A leucine on one of the target's helices lies where the binder's CDR2 and CDR3 loops meet. The target is a pentatricopeptide repeat-containing protein from flowering plants (Mesangiospermae), possibly just one domain of it, and the binder is a nanobody. Every structure and outcome here is computed by a structure prediction model, and none is measured in an assay.

Target sequence: MSKEGLIAAKELKRLQTKLVRLDRFISSHVSRLLKSDLVSVLAEFQRQDQVFLCMKLYEVVRREIWYRPDMFFYRDMLMMLARNKKVDETKKVWQDLKKEGVLFDQHTFGDLVRVFLDNELPFEAIRLYEEMRDSPDPPLSLPFRVILKGLVPYPELREKVKEDFLELFPGMVVYDPPEDLCDETDEEDEARTDSDLD

Starting nanobody: EVQLVESGGGLVQPGRSLTLSCAASGFTVSSYMMGWYRQAPGKQRELVAAIYEDIADEADSVKGRFTISRDNAKNSIYLQMNSLRPEDTALYYCARLGILMGSEEENYWGQGTQVTVSS

Residues are numbered sequentially along each chain, not by an antibody scheme, which makes that leucine Leu19. Each variant is built on and compared with the baseline, the best design so far.

What happens when I51M and M101Y are made together? The modelled interaction gets much weaker. In the baseline, binder Met101 in CDR3 rests against target Leu19 and Asp23, with its backbone hydrogen-bonded to Asp23, while binder Ile51 only grazes Leu19. The variant has no reliable placement, and this pair alone cannot show which substitution is responsible.

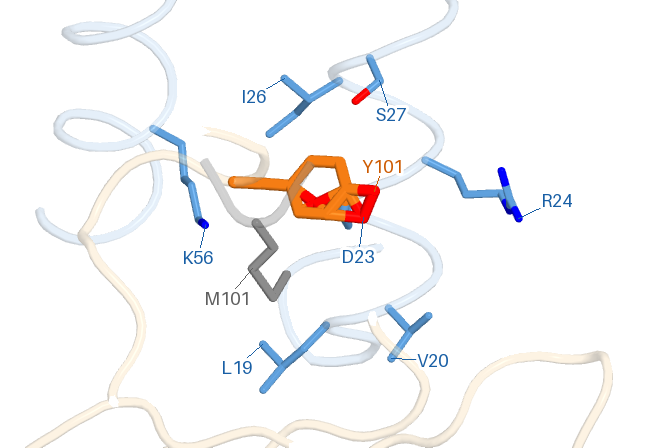
M101Y near target Leu19, Asp23 and Ile26, with the old side chain gray, the new one orange and target residues blue. These views use one predicted model apiece and draw its polar contacts as dashes; the text goes by what most predictions agree on, which may be fewer bonds.

How does D57W with M101T fare? It comes out far behind in the prediction. Binder Asp57 in CDR2 lies along target Lys18, Leu19 and Val20 and hydrogen-bonds to the backbone of the latter two. Tryptophan cannot accept those bonds, which may explain why no convincing complex emerges, although Met101 is lost too.

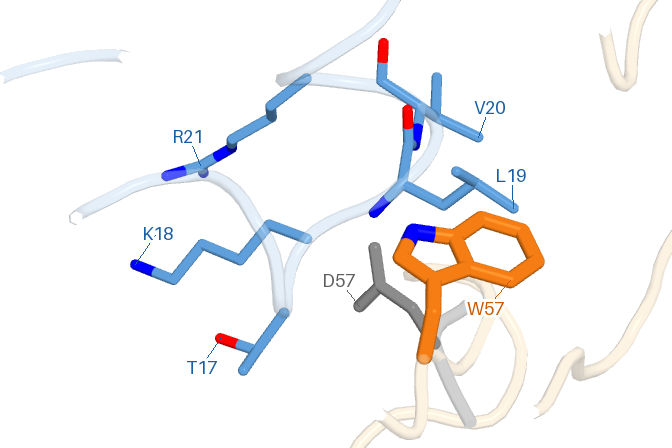
D57W beside target Lys18, Leu19 and Val20.

Does I51T alone make a difference? The prediction is essentially unchanged, so the baseline stays. Threonine, like isoleucine, only brushes target Leu19, suggesting that this side chain adds little to the interface.

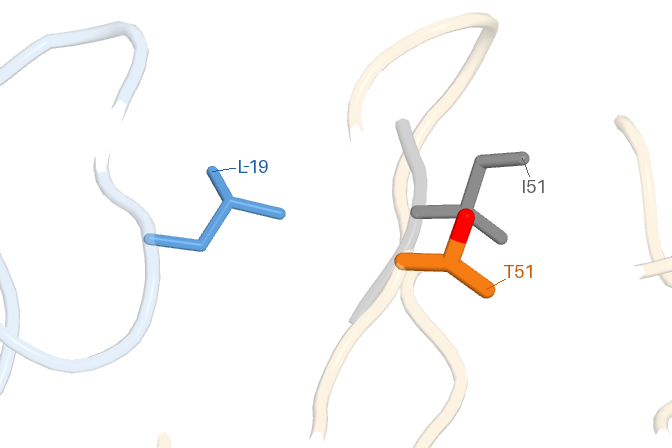
I51T next to target Leu19.

And M101Y alone? The modelled interaction is far weaker. Methionine's contacts with target Leu19 and Asp23 give way to an uncertain placement, so this substitution is damaging even without I51M. A rigid ring may not fit where a flexible chain does.

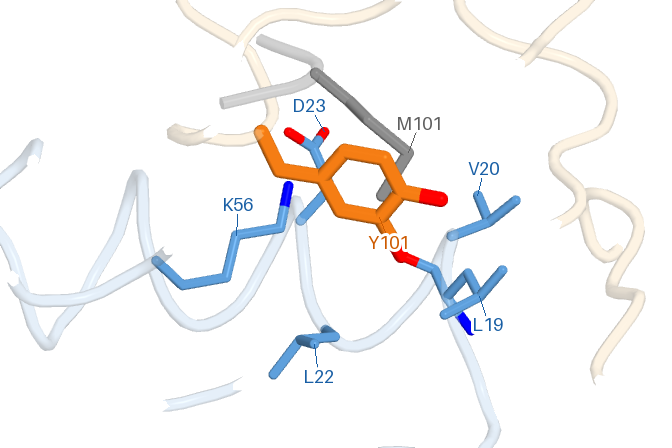
M101Y among target Leu19, Leu22, Asp23 and Lys56.

What about the smaller residue of M101V? This variant also falls far behind in the prediction, with no dependable docking. Valine is hydrophobic but short and branched, so it plausibly lacks methionine's reach across target Leu19 and Asp23.

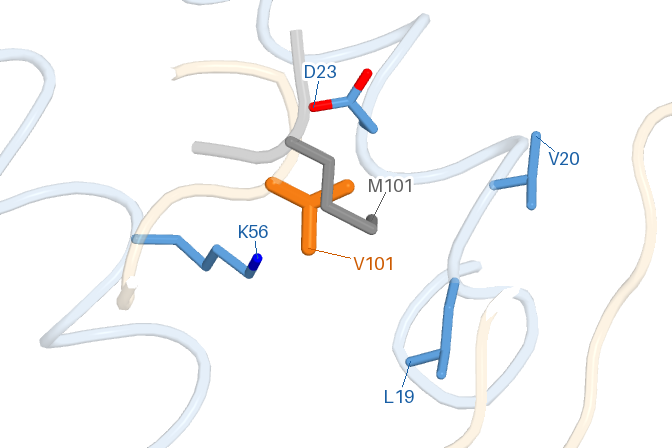
M101V near target Leu19, Val20, Asp23 and Lys56.

What does I99H do? It weakens the modelled interaction greatly. Binder Ile99 in CDR3 nestles against target Met55, Lys56, Glu59 and Lys92, and its backbone hydrogen-bonds to Lys56. Histidine leaves the complex unresolved, perhaps because a polar ring sits poorly against methionine and the carbon stems of those charged residues.

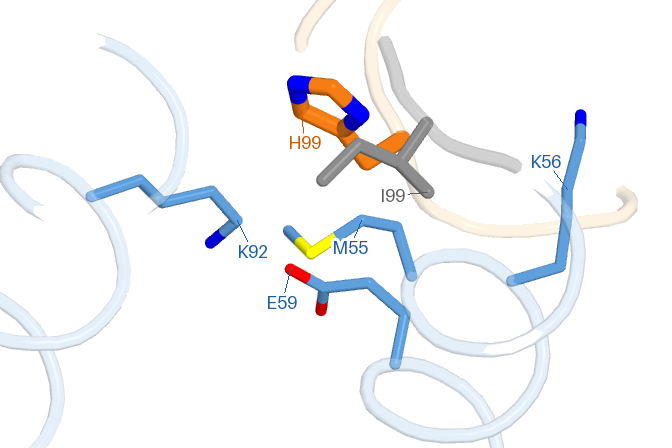
I99H laid onto the earlier design's pose, with target Met55, Lys56, Glu59 and Lys92.

Where do Y52K and S103N leave the design? About level in the prediction, and neither is kept. In CDR2, lysine leans on target Phe52 as tyrosine does. In CDR3, binder Ser103 hydrogen-bonds to target Arg63, whereas asparagine hardly reaches it. That bond seems dispensable, unless the substitutions offset each other.

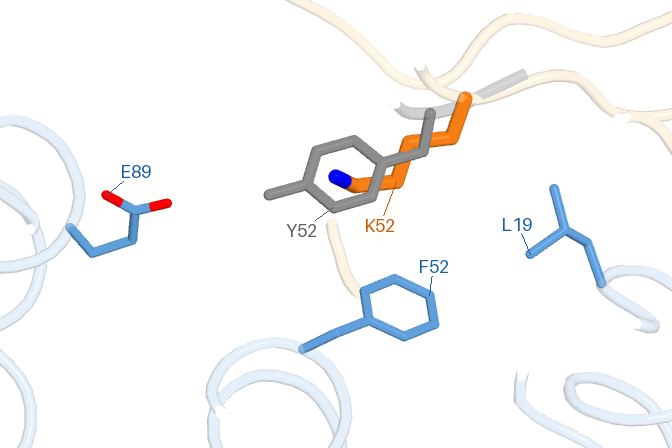
Y52K with target Leu19, Phe52 and Glu89.

What comes of S103I? The modelled interaction gets much stronger, and this variant becomes the baseline. Isoleucine trades serine's hydrogen bond to target Arg63 for packing against the same residue. Arginine has a long hydrocarbon stem, and covering it is probably worth more than a bond that water can also supply.

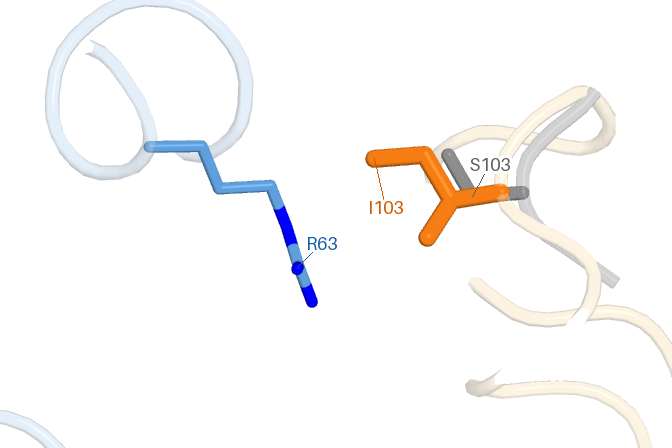
S103I beside target Arg63.

How does M101F compare with this baseline? It trails by a wide margin in the prediction. No trustworthy arrangement replaces methionine's fit against target Leu19 and Asp23. Since phenylalanine lacks tyrosine's hydroxyl and valine also does badly, shape is a likelier problem than polarity.

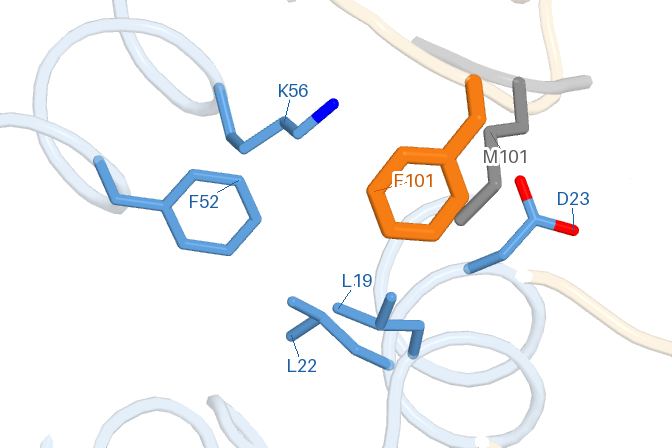
M101F among target Leu19, Asp23, Phe52 and Lys56.

Do the conservative substitutions I55V and I103L matter? Together they make the modelled interaction weaker. Binder residue 55 in CDR2 still touches target Thr17 and Leu19, and binder residue 103 still lies against target Arg63. The contacts do not explain the loss, and neither substitution can be singled out.

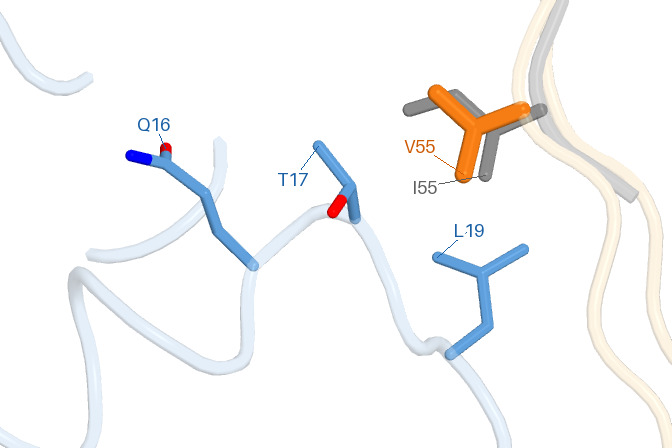
I55V near target Gln16, Thr17 and Leu19.

What follows from S31N with E58Y? The prediction hardly moves, and the baseline stands. Binder Asn31 in CDR1 gains a hydrogen bond to target Asp88 where serine has no lasting contact, while binder residue 58 loses its faint touch on target Val20. Elsewhere, binder Leu47 and Ala50 come off target Val20 and Leu19, and binder Asp60 loses a salt bridge to target Arg21. Gain and losses may cancel.

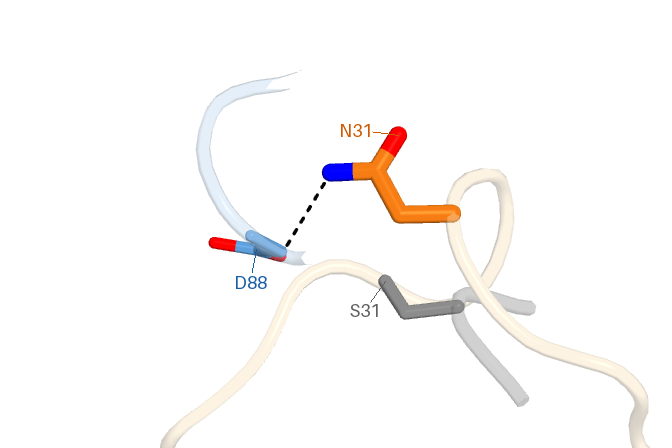
S31N beside target Asp88.

How do Y52R and I99L perform together? They come out behind in the prediction. Binder Arg52 keeps the contact with target Phe52 and adds Leu19. Binder Leu99 retains the backbone hydrogen bond to target Lys56 but no longer packs against that residue. The lost packing could be the cost, though the arginine may also contribute.

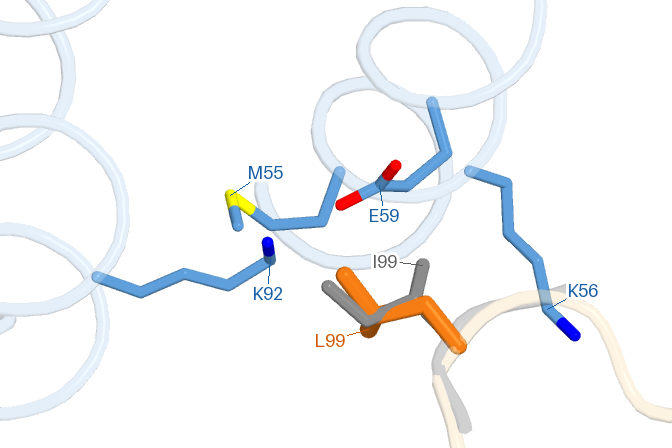
I99L with target Met55, Lys56, Glu59 and Lys92.

What is the effect of A50K with I51L? A much weaker modelled interaction results, without a credible binding geometry. Binder Ala50 sits directly against target Leu19, where a long, charged lysine may have no room. Binder position 51 scarcely meets Leu19 and tolerates threonine, making A50K the likelier cause, though it is not tested alone.

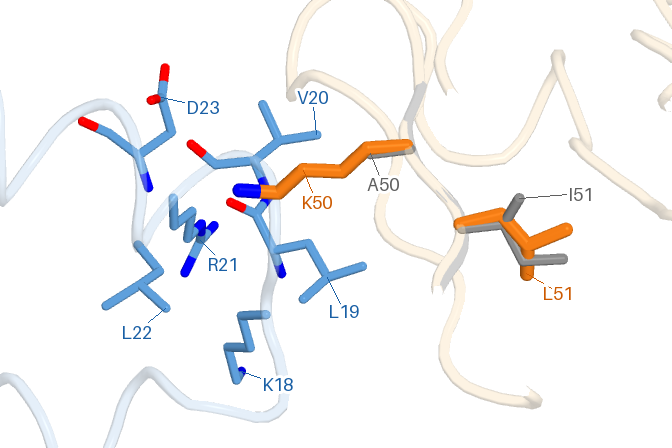
A50K and I51L laid onto the earlier design's pose, with target Lys18 through Asp23.

What if D57F and L100W bring in aromatic rings? The variant lands far behind in the prediction and cannot be placed reliably. Phenylalanine cannot make binder Asp57's hydrogen bonds to the target backbone. Tryptophan may also crowd the spot where binder Leu100 meets target Lys56, Glu59 and Val60. Either could account for the drop.

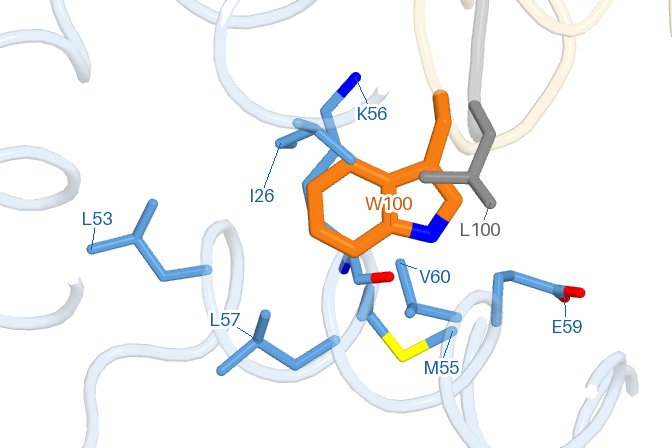
L100W laid onto the earlier design's pose, near target Ile26, Lys56, Glu59 and Val60.

How does Y52H with E58D turn out? It comes out ahead in the prediction, and both substitutions join the baseline. Binder His52 contacts target Leu19 as well as Phe52, while binder Asp58, like the glutamate before it, only skims target Val20. The compact ring may fit better, but it is not tested alone, and arginine reaches the same residues in a variant that falls behind.

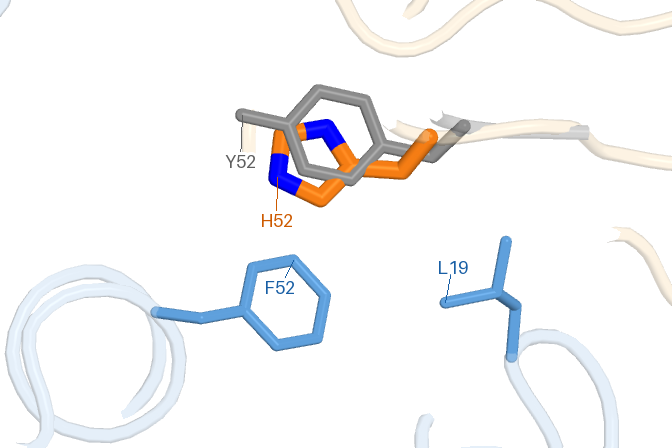
Y52H with target Leu19 and Phe52.

What do D57K and L100I bring? The modelled interaction weakens sharply, leaving no well-defined complex. In this baseline, binder Asp57 forms a salt bridge with target Arg21 besides its bonds to the target backbone, and lysine would be expected to lose those bonds and repel the arginine. Isoleucine might also disturb binder Leu100's fit against target Lys56, Glu59 and Val60.

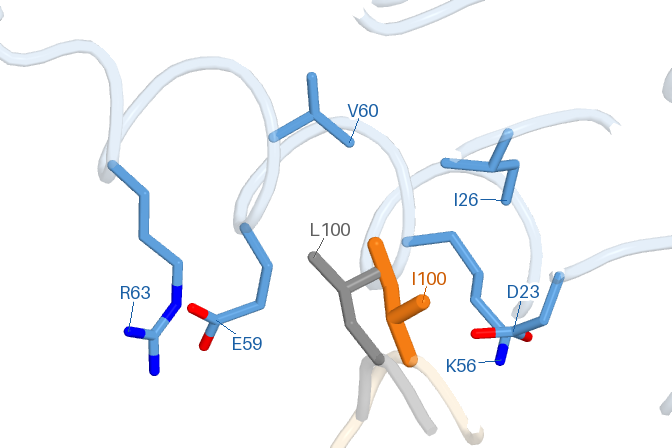
L100I laid onto the earlier design's pose, near target Lys56, Glu59, Val60 and Arg63.

Where does I55L with G102Y stand? The modelled interaction gets stronger, and both substitutions are kept. Binder Leu55 preserves the contacts with target Thr17 and Leu19. Binder Gly102 makes only glancing contact with target Asp23, whereas tyrosine spreads across Asp23, Ile26 and Ser27. Covering more of that helix is a plausible source of the gain, though the two effects are not separated.

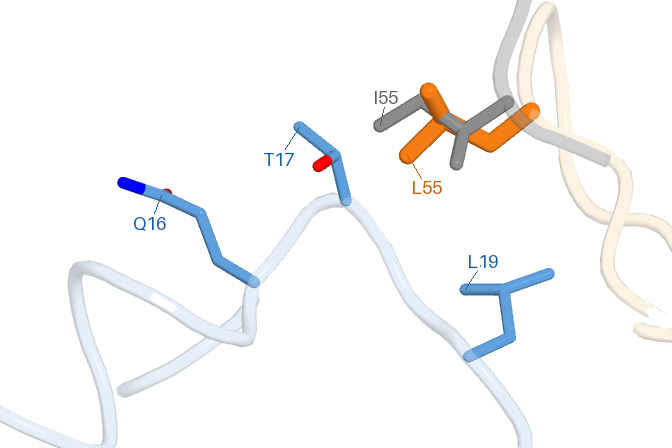
I55L near target Gln16, Thr17 and Leu19.

The best design overall carries Y52H, I55L, E58D, G102Y and S103I, and it comes out far ahead of the start in the prediction, with a confidently modelled interface.

Its sequence: EVQLVESGGGLVQPGRSLTLSCAASGFTVSSYMMGWYRQAPGKQRELVAAIHEDLADDADSVKGRFTISRDNAKNSIYLQMNSLRPEDTALYYCARLGILMYIEEENYWGQGTQVTVSS

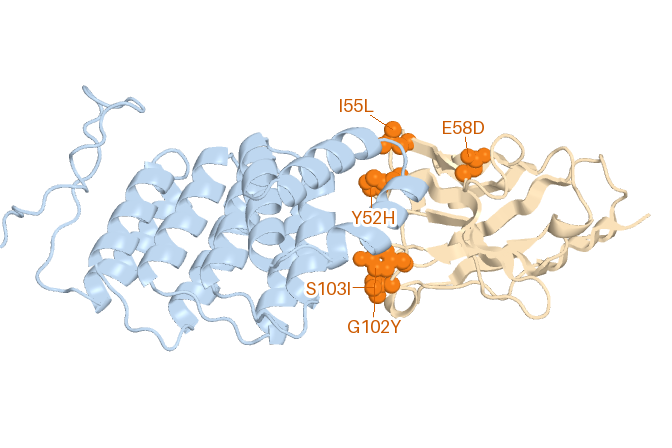
The whole final complex, with the target pale blue, the binder pale orange and side chains that differ from the start as orange spheres.

For this target, the predictions favor a binder that surrounds target Leu19 closely, using a small Ala50, an aliphatic Leu55, a flexible Met101 and a His52 that also reaches target Phe52. Binder Asp57 supplies hydrogen-bond acceptors for the backbone of target Leu19 and Val20. From the framework, binder Leu47 covers target Val20, and binder Asp60 pairs with target Arg21 and Arg24.

In CDR3, they favor nonpolar packing even against charged residues: binder Ile99 and Leu100 on target Lys56 and Glu59, binder Tyr102 over target Asp23 and Ile26, and binder Ile103 on target Arg63, the only gain traced to a single substitution. They argue most directly against aromatic residues or valine at binder position 101 and histidine at 99. On the less direct evidence of paired substitutions, they also disfavor lysine at 50, aromatic or positive residues at 57, and replacing Leu100.